# Nanobody design against alpha-soluble NSF attachment protein

Target, alpha-soluble NSF attachment protein: MDSTLLKYSAKDHFFKAALCHFCVDMLNAKLAVQKYEEMFPAFSDSRECKLVKKLLDAYEEQNVDAYTDSVKEFDSISRLDQWLTTMLPRIKKTIQEDESDLR

Starting nanobody, numbered sequentially along the chain: QVKLEESGGGLVQAGGSLRLSCAASGSISRIDRIGWFRQAPGKEREFVADILPSNGLTYYADSVKGRFTIYRDNYKNTVYLQMNSLKPEDTAVYYCNARDLDDVKDYWGQGTQVTVSS

Co-folded model of the target and the binder:
Amino acid sequence: MDSTLLKYSAKDHFFKAALCHFCVDMLNAKLAVQKYEEMFPAFSDSRECKLVKKLLDAYEEQNVDAYTDSVKEFDSISRLDQWLTTMLPRIKKTIQEDESDLR
Amino acid sequence: QVKLEESGGGLVQAGGSLRLSCAASGSISRIDRIGWFRQAPGKEREFVADILPSNGLTYYADSVKGRFTIYRDNYKNTVYLQMNSLKPEDTAVYYCNARDLDDVKDYWGQGTQVTVSS
Repeated sequence: MDSTLLKYSAKDHFFKAALCHFCVDMLNAKLAVQKYEEMFPAFSDSRECKLVKKLLDAYEEQNVDAYTDSVKEFDSISRLDQWLTTMLPRIKKTIQEDESDLR
Repeated sequence: QVKLEESGGGLVQAGGSLRLSCAASGSISRIDRIGWFRQAPGKEREFVADILPSNGLTYYADSVKGRFTIYRDNYKNTVYLQMNSLKPEDTAVYYCNARDLDDVKDYWGQGTQVTVSS
């Protein structure tokens, strides 16, 4: 099933699924992206996959400004839908919370 | 907090023109994009056009490209939608939308009815 419409649907589903994993935990999101790239190689070149990777990098560095800038860049080309405007701030908030203390 | 007030809707014959206005007030310096959506009876709200205040770039839905023009007046903090060559399919409630991407928040106006008769 390689129609252009099916490729758009699959790409969008992988994108949102990766963000759902991200809401749970960053490592799950990294693993999900790797899995989706193996299942659907065209996902690797998508703007959606590139955004998820930028968000993961920003999250790992605890860089709220890089996270916000990546979201703004994506939105300027492809307007975020309402689902994304709900989920992306949820993930961003977890960067802004204090890290647990060292043990 | 951003407040949006639409005006300019009405009844027009097919092939006609209307200009919608959206006046923005409040914390308007935080607006990353502002524009228009529409919702026809029984359908989901759909994107029409918007403009990014930071660079002036404009974006259009394919269904309105070439017929609608979005522009702003910085002095009045007002965004306009010039709608030409109107079709019955353009009949909808038109909503102004402003987006703040720092807080990832959308602001909506109350809507203005546009009715295009055949």

All structures and binding outcomes described here are computed predictions, not measurements.

1. Variant R99G+D106E, in CDR3, gives a predicted loss against the starting nanobody. Binder R99 forms a salt bridge with target D75, packs against target R79 and L80, and hydrogen-bonds to the L80 backbone, whereas binder D106 only grazes the target. The variant cannot be placed with confidence. Glycine has no side chain to do the arginine's work, a likely cause, although the two replacements are not separated.

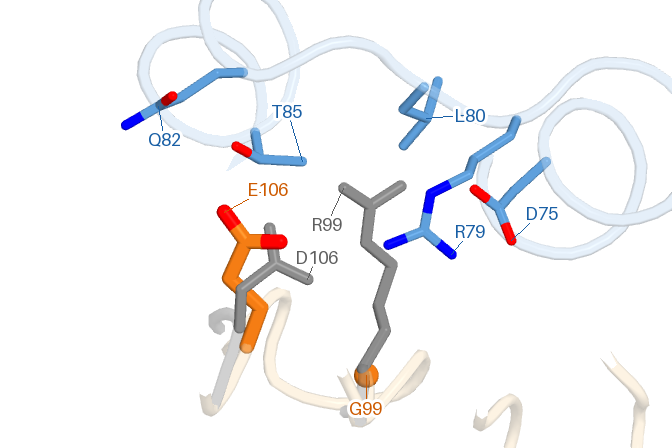
R99G+D106E laid onto the starting pose near target D75, R79 and L80, with old side chains gray, new ones orange and target residues blue. These views use one predicted model apiece and draw its polar contacts as dashes; only those that persist from model to model count as bonds in the text.

2. With R33L+L52F+D102Y, predicted affinity falls. In the parent sequence, R33 in CDR1 pairs with target D75 and hydrogen-bonds to its backbone, L52 in CDR2 rests on target S76, and D102 in CDR3 pairs with target K72. No reliable pose emerges. Neither leucine nor tyrosine can form a salt bridge, which may explain the result, but the bulkier F52 could also contribute.

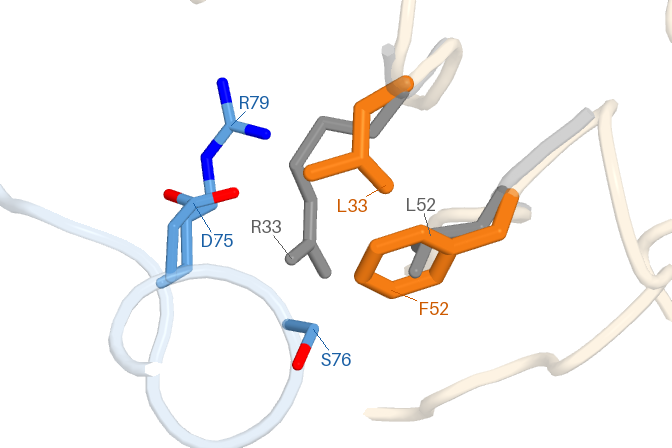
R33L+L52F laid onto the starting pose, with target D75, S76 and R79.

3. Variant L52D+R99H also brings a predicted loss. Its position on the target is uncertain, so the reasons must be inferred. Aspartate puts a charge where leucine packs against target S76. Histidine is shorter than arginine and mostly neutral, making it a poor substitute in the salt bridge with target D75.

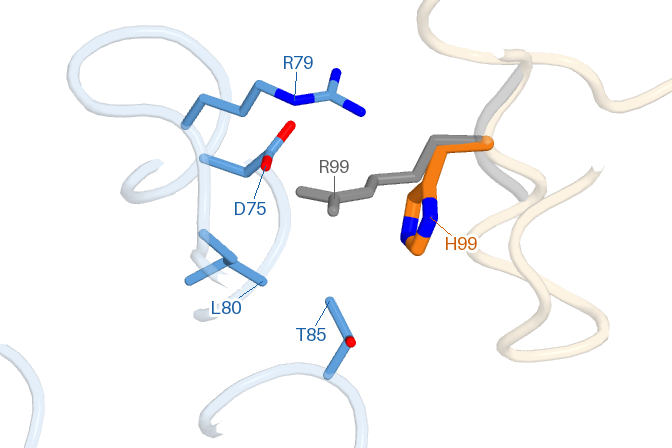
R99H laid onto the starting pose, with target D75, R79 and L80.

4. The single replacement V104F, in CDR3, produces a large predicted gain. Valine touches target T85 and P89. Phenylalanine keeps those contacts and also reaches target V71 and L88. These helical residues offer a largely nonpolar surface, and the ring probably covers a part of it that valine is too small to reach. This variant becomes the parent sequence.

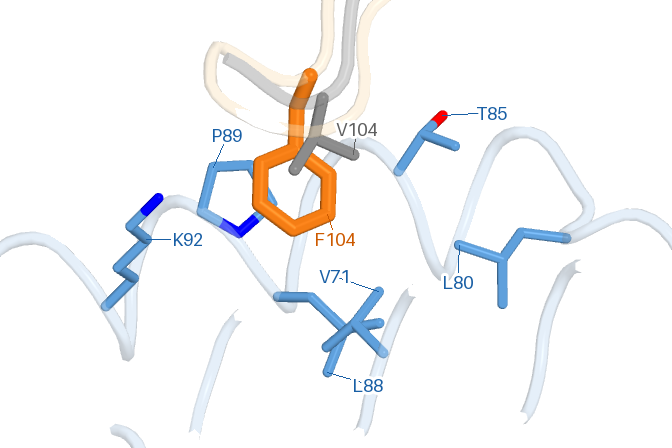
V104F with target V71, T85, L88 and P89.

5. Predicted affinity falls with L52I+N97S. Isoleucine packs against target S76 much as leucine does. At the base of CDR3, N97 hydrogen-bonds to target R79, while the shorter serine makes no lasting contact. The missing bond is the visible difference, but this pair of replacements does not establish it as the cause.

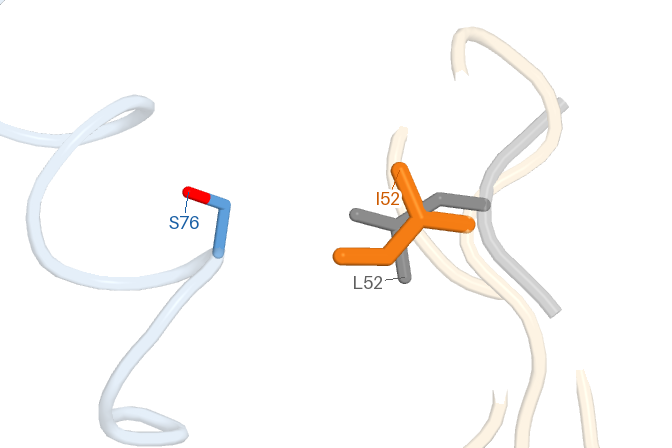
L52I beside target S76.

6. Variant L52I+Y59P, both in CDR2, leaves predicted affinity about unchanged. I52 again lies against target S76. Proline gives up the hydrogen bond from binder Y59 to the S76 backbone and makes no steady contact of its own, which suggests that this bond is dispensable here. The V104F design remains the parent sequence.

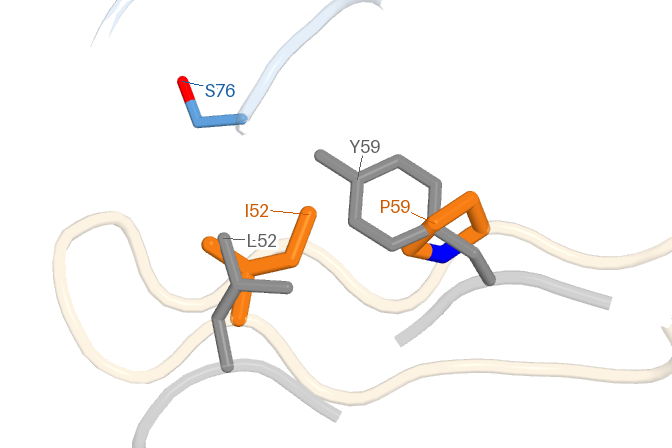
L52I+Y59P with target S76.

7. On its own, R99Y causes a large predicted loss, and the model finds no dependable binding pose. Tyrosine is big enough to pack, but it has no positive charge for target D75 and is unlikely to reproduce the arginine's hydrogen bond to the target L80 backbone. As the only change, it shows that the prediction depends heavily on position 99 and that bulk alone does not satisfy it.

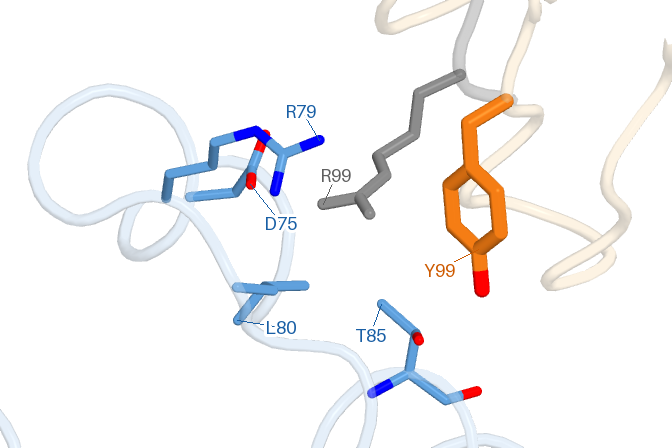
R99Y with target D75, R79 and L80.

8. Variant L52I+D103Y gives a predicted loss. The packing on target S76 persists, and neither aspartate nor tyrosine at CDR3 position 103 holds a steady contact with the target. The contacts do not account for this result.

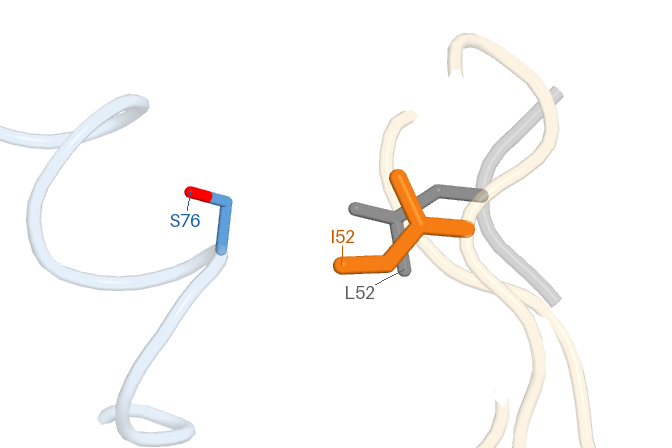
L52I next to target S76.

9. With I31L+L52I+Y59P, predicted affinity rises. The variant differs from variant 6 only by I31L in CDR1, so that replacement appears to make the difference in this background, though neither residue at 31 steadily touches the target. As before, I52 packs on target S76 and P59 drops the hydrogen bond to it. Elsewhere, binder L101 gains packing on target L80, while binder D32 loses its salt bridge to target K72 and binder D102 loses a backbone hydrogen bond to target K92. An indirect adjustment of the loops is plausible. All three replacements enter the parent sequence.

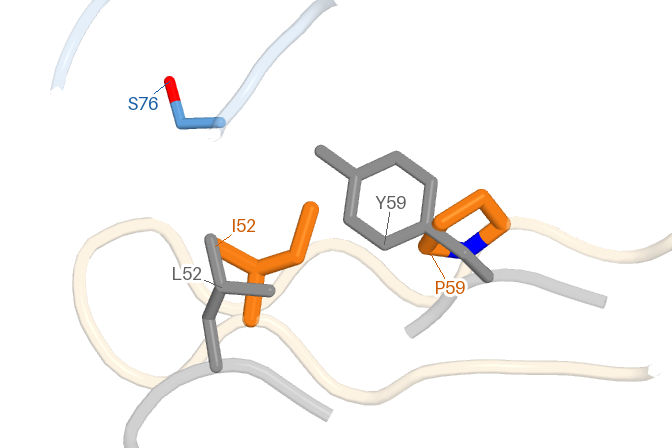
L52I+Y59P shown with target S76.

10. A large predicted loss follows from L101M+F104L+D106G, all in CDR3. In the parent sequence, L101 packs against target K72, D75 and L80, F104 covers target V71, L88 and P89, and D106 just brushes target R79. The variant has no trustworthy pose. Leucine at 104 may give back what the ring gained over valine, and the flexible methionine and glycine may loosen the loop, but their shares cannot be told apart.

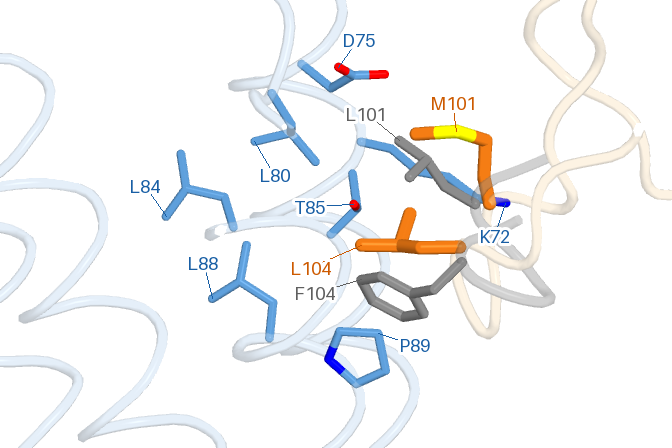
L101M+F104L with target K72, D75, L80, L88 and P89.

11. Variant N97S+D103R yields a predicted gain. Serine trades the asparagine's hydrogen bond to target R79 for a glancing contact, and R103, like the aspartate before it, has no steady partner on the target. The contacts leave the gain unexplained. N97S was also part of the loss in variant 5, so D103R or the changed background may be responsible, but neither is isolated. Both replacements are carried into the parent sequence.

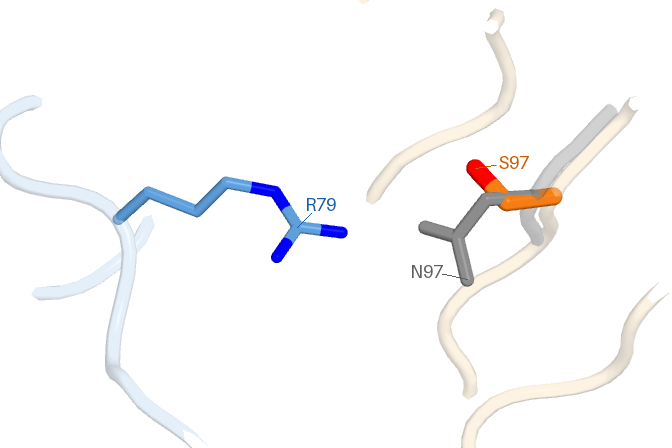
N97S beside target R79.

12. Predicted affinity falls sharply with R30S+D32Y+P59Y. Of the three original residues, only D32 in CDR1 is in steady contact, packing against target K72. R30 in CDR1 and P59 in CDR2 have no regular partner. No pose is predicted with confidence. Tyrosine at 59 was compatible with earlier poses, so suspicion falls more on the CDR1 replacements, particularly the large ring next to target K72.

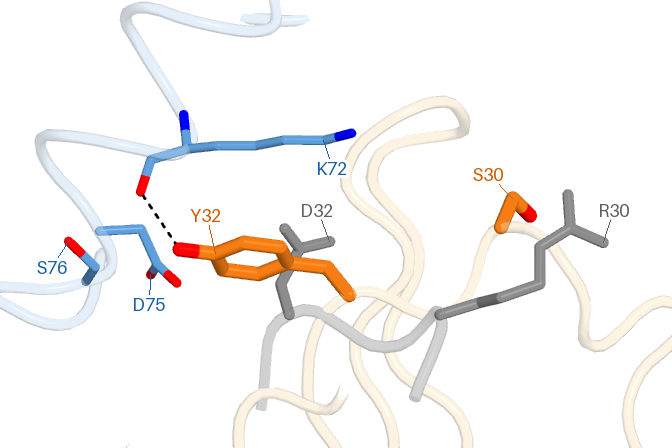
R30S+D32Y with target K72, D75 and S76.

13. Variant R33H+S97K results in a large predicted loss. Histidine still packs against target D75 and R79 and hydrogen-bonds to D75, but the arginine's salt bridge is gone. K97 makes no steady contact, and binder R99 stops packing on target R79. Hydrogen bonding may be an inadequate substitute for the charge pair, or the lysine may disturb the site for R79 by adding a like charge nearby.

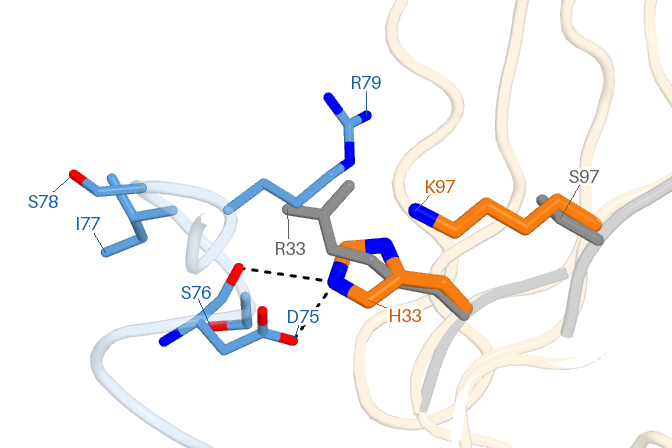
R33H+S97K with target D75, S76 and R79.

14. With R99K+L101F+D102M, predicted affinity falls steeply, and the nanobody cannot be reliably positioned. Lysine keeps the charge that pairs with target D75 but lacks the arginine's flat, multiply hydrogen-bonding tip. Phenylalanine needs more room than leucine among target K72, D75 and L80, and methionine cannot form a salt bridge with K72. Any of these CDR3 changes could contribute.

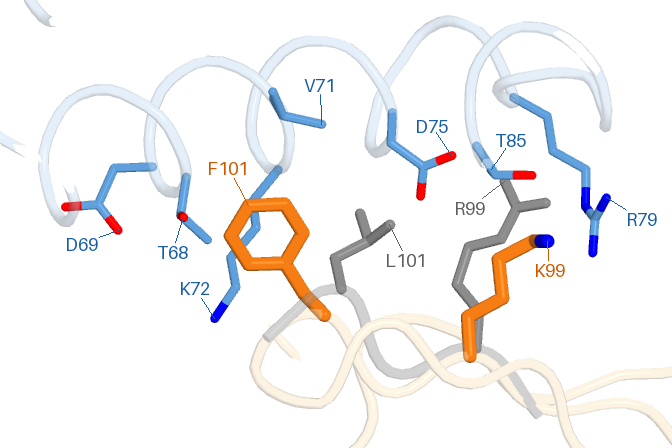
R99K+L101F laid onto the parent sequence's pose, with target K72, D75 and R79.

15. The lone replacement D32F gives a large predicted loss. Aspartate packs only on target K72, while the ring extends to target D75 and S76 as well. Binder D102 regains its backbone hydrogen bond to target K92, but binder L101 loses its packing on target L80. Added contact is therefore not necessarily helpful. The ring probably crowds a polar stretch of helix and shifts CDR3, and it also removes a negative charge near K72.

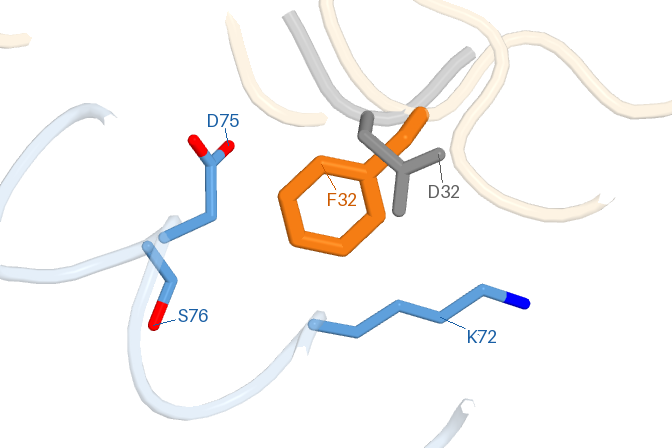
D32F with target K72, D75 and S76.

16. For D32G+R99M, the outcome is a large predicted loss, with no credible pose. Glycine removes the side chain that rests on target K72. Methionine approaches arginine in length but offers neither a charge for target D75 nor a hydrogen-bond donor for the target L80 backbone. The result fits the other replacements at 99, although D32G may share the blame.

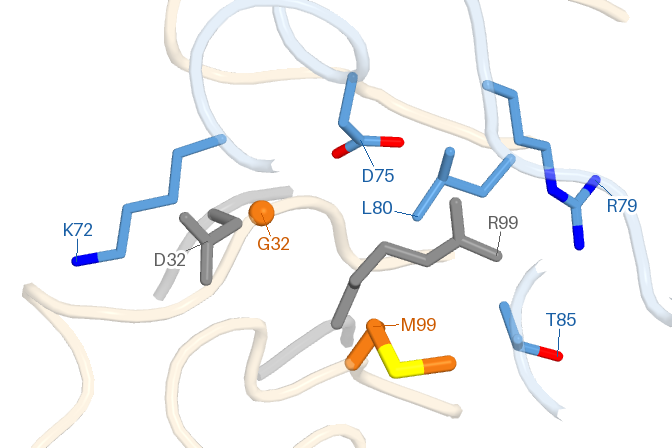
D32G+R99M with target K72, D75, R79 and L80.

17. Variant D32Y+I34M+I52L lowers predicted affinity substantially. Y32 packs on target K72 and D75 and hydrogen-bonds to D75. Position 34 in CDR1 stays out of contact, and the restored L52 still meets target S76. In CDR3, binder L101 leaves target D75 and L80 for T68, L101 and D102 gain backbone hydrogen bonds to target K92, and binder R99 no longer packs on target R79. The resemblance to D32F suggests that a ring at 32 displaces CDR3, though an effect of I34M cannot be excluded.

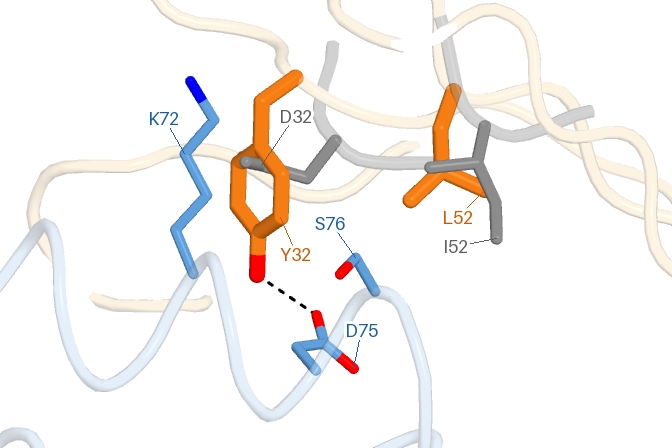
D32Y+I52L with target K72, D75 and S76.

18. Predicted affinity falls markedly with N55P+L101E+F104Q. N55 in CDR2 makes only slight contact with target S76, whereas L101 and F104 provide much of the nonpolar packing from CDR3. The variant's pose is unresolved. Glutamate would bring a negative charge close to target D75, glutamine is a polar match for the nonpolar target V71, L88 and P89, and proline could distort CDR2. The individual effects are unknown.

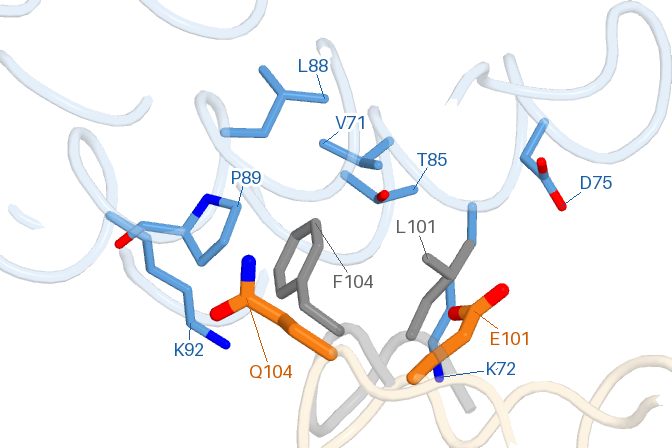
L101E+F104Q laid onto the parent sequence's pose, with target V71, K72, D75, L88 and P89.

The best design overall is variant 11, which carries I31L+L52I+Y59P+N97S+D103R+V104F. It shows a large predicted gain over the starting nanobody, and its interface is modelled with confidence.

Final sequence: QVKLEESGGGLVQAGGSLRLSCAASGSISRLDRIGWFRQAPGKEREFVADIIPSNGLTPYADSVKGRFTIYRDNYKNTVYLQMNSLKPEDTAVYYCSARDLDRFKDYWGQGTQVTVSS

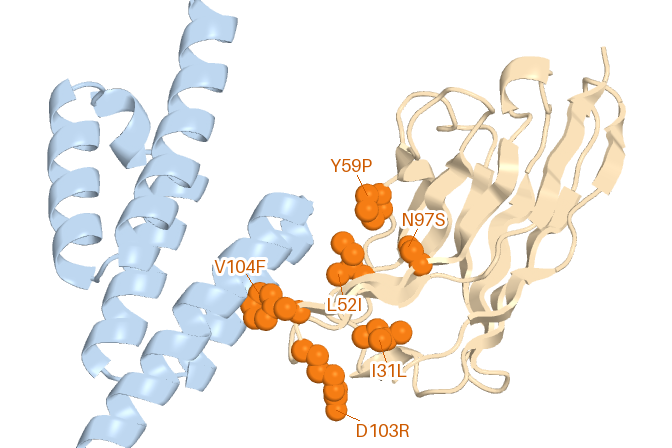
The whole final complex, with the target pale blue, the binder pale orange and side chains that differ from the start as orange spheres.

The predictions favor a binder that matches the charges around target K72, D75 and R79 and covers the neighboring nonpolar surface. Binder R33 and R99 both pair with target D75, and R99 also bonds to the backbone of the target loop at L80. Both arginines are best kept, even though they lie near the like charge of target R79. Every variant replacing either one gives a predicted loss, although only R99Y was tested alone. Binder D102 supplies an acid for target K72, and target R79 pairs with binder D50 in CDR2 while packing against framework F37. Those last two positions were never varied.

For packing, the clearest preference is phenylalanine at binder position 104, over target V71, L88 and P89. Leucine at 101 suits the surface formed by target K72, D75 and L80, though its alternatives were only tried in combinations. Either leucine or isoleucine at 52 can rest on target S76. L31 and R103 accompany predicted gains without steady target contact, and the hydrogen bonds from binder Y59 and N97 are absent from the best design.

The predictions argue against aromatic rings in place of binder D32, against neutral substitutes for the salt-bridging residues, and against smaller or polar side chains at 104. Extra contacts appear most useful where they extend nonpolar coverage and leave the packing on target R79 and L80 intact.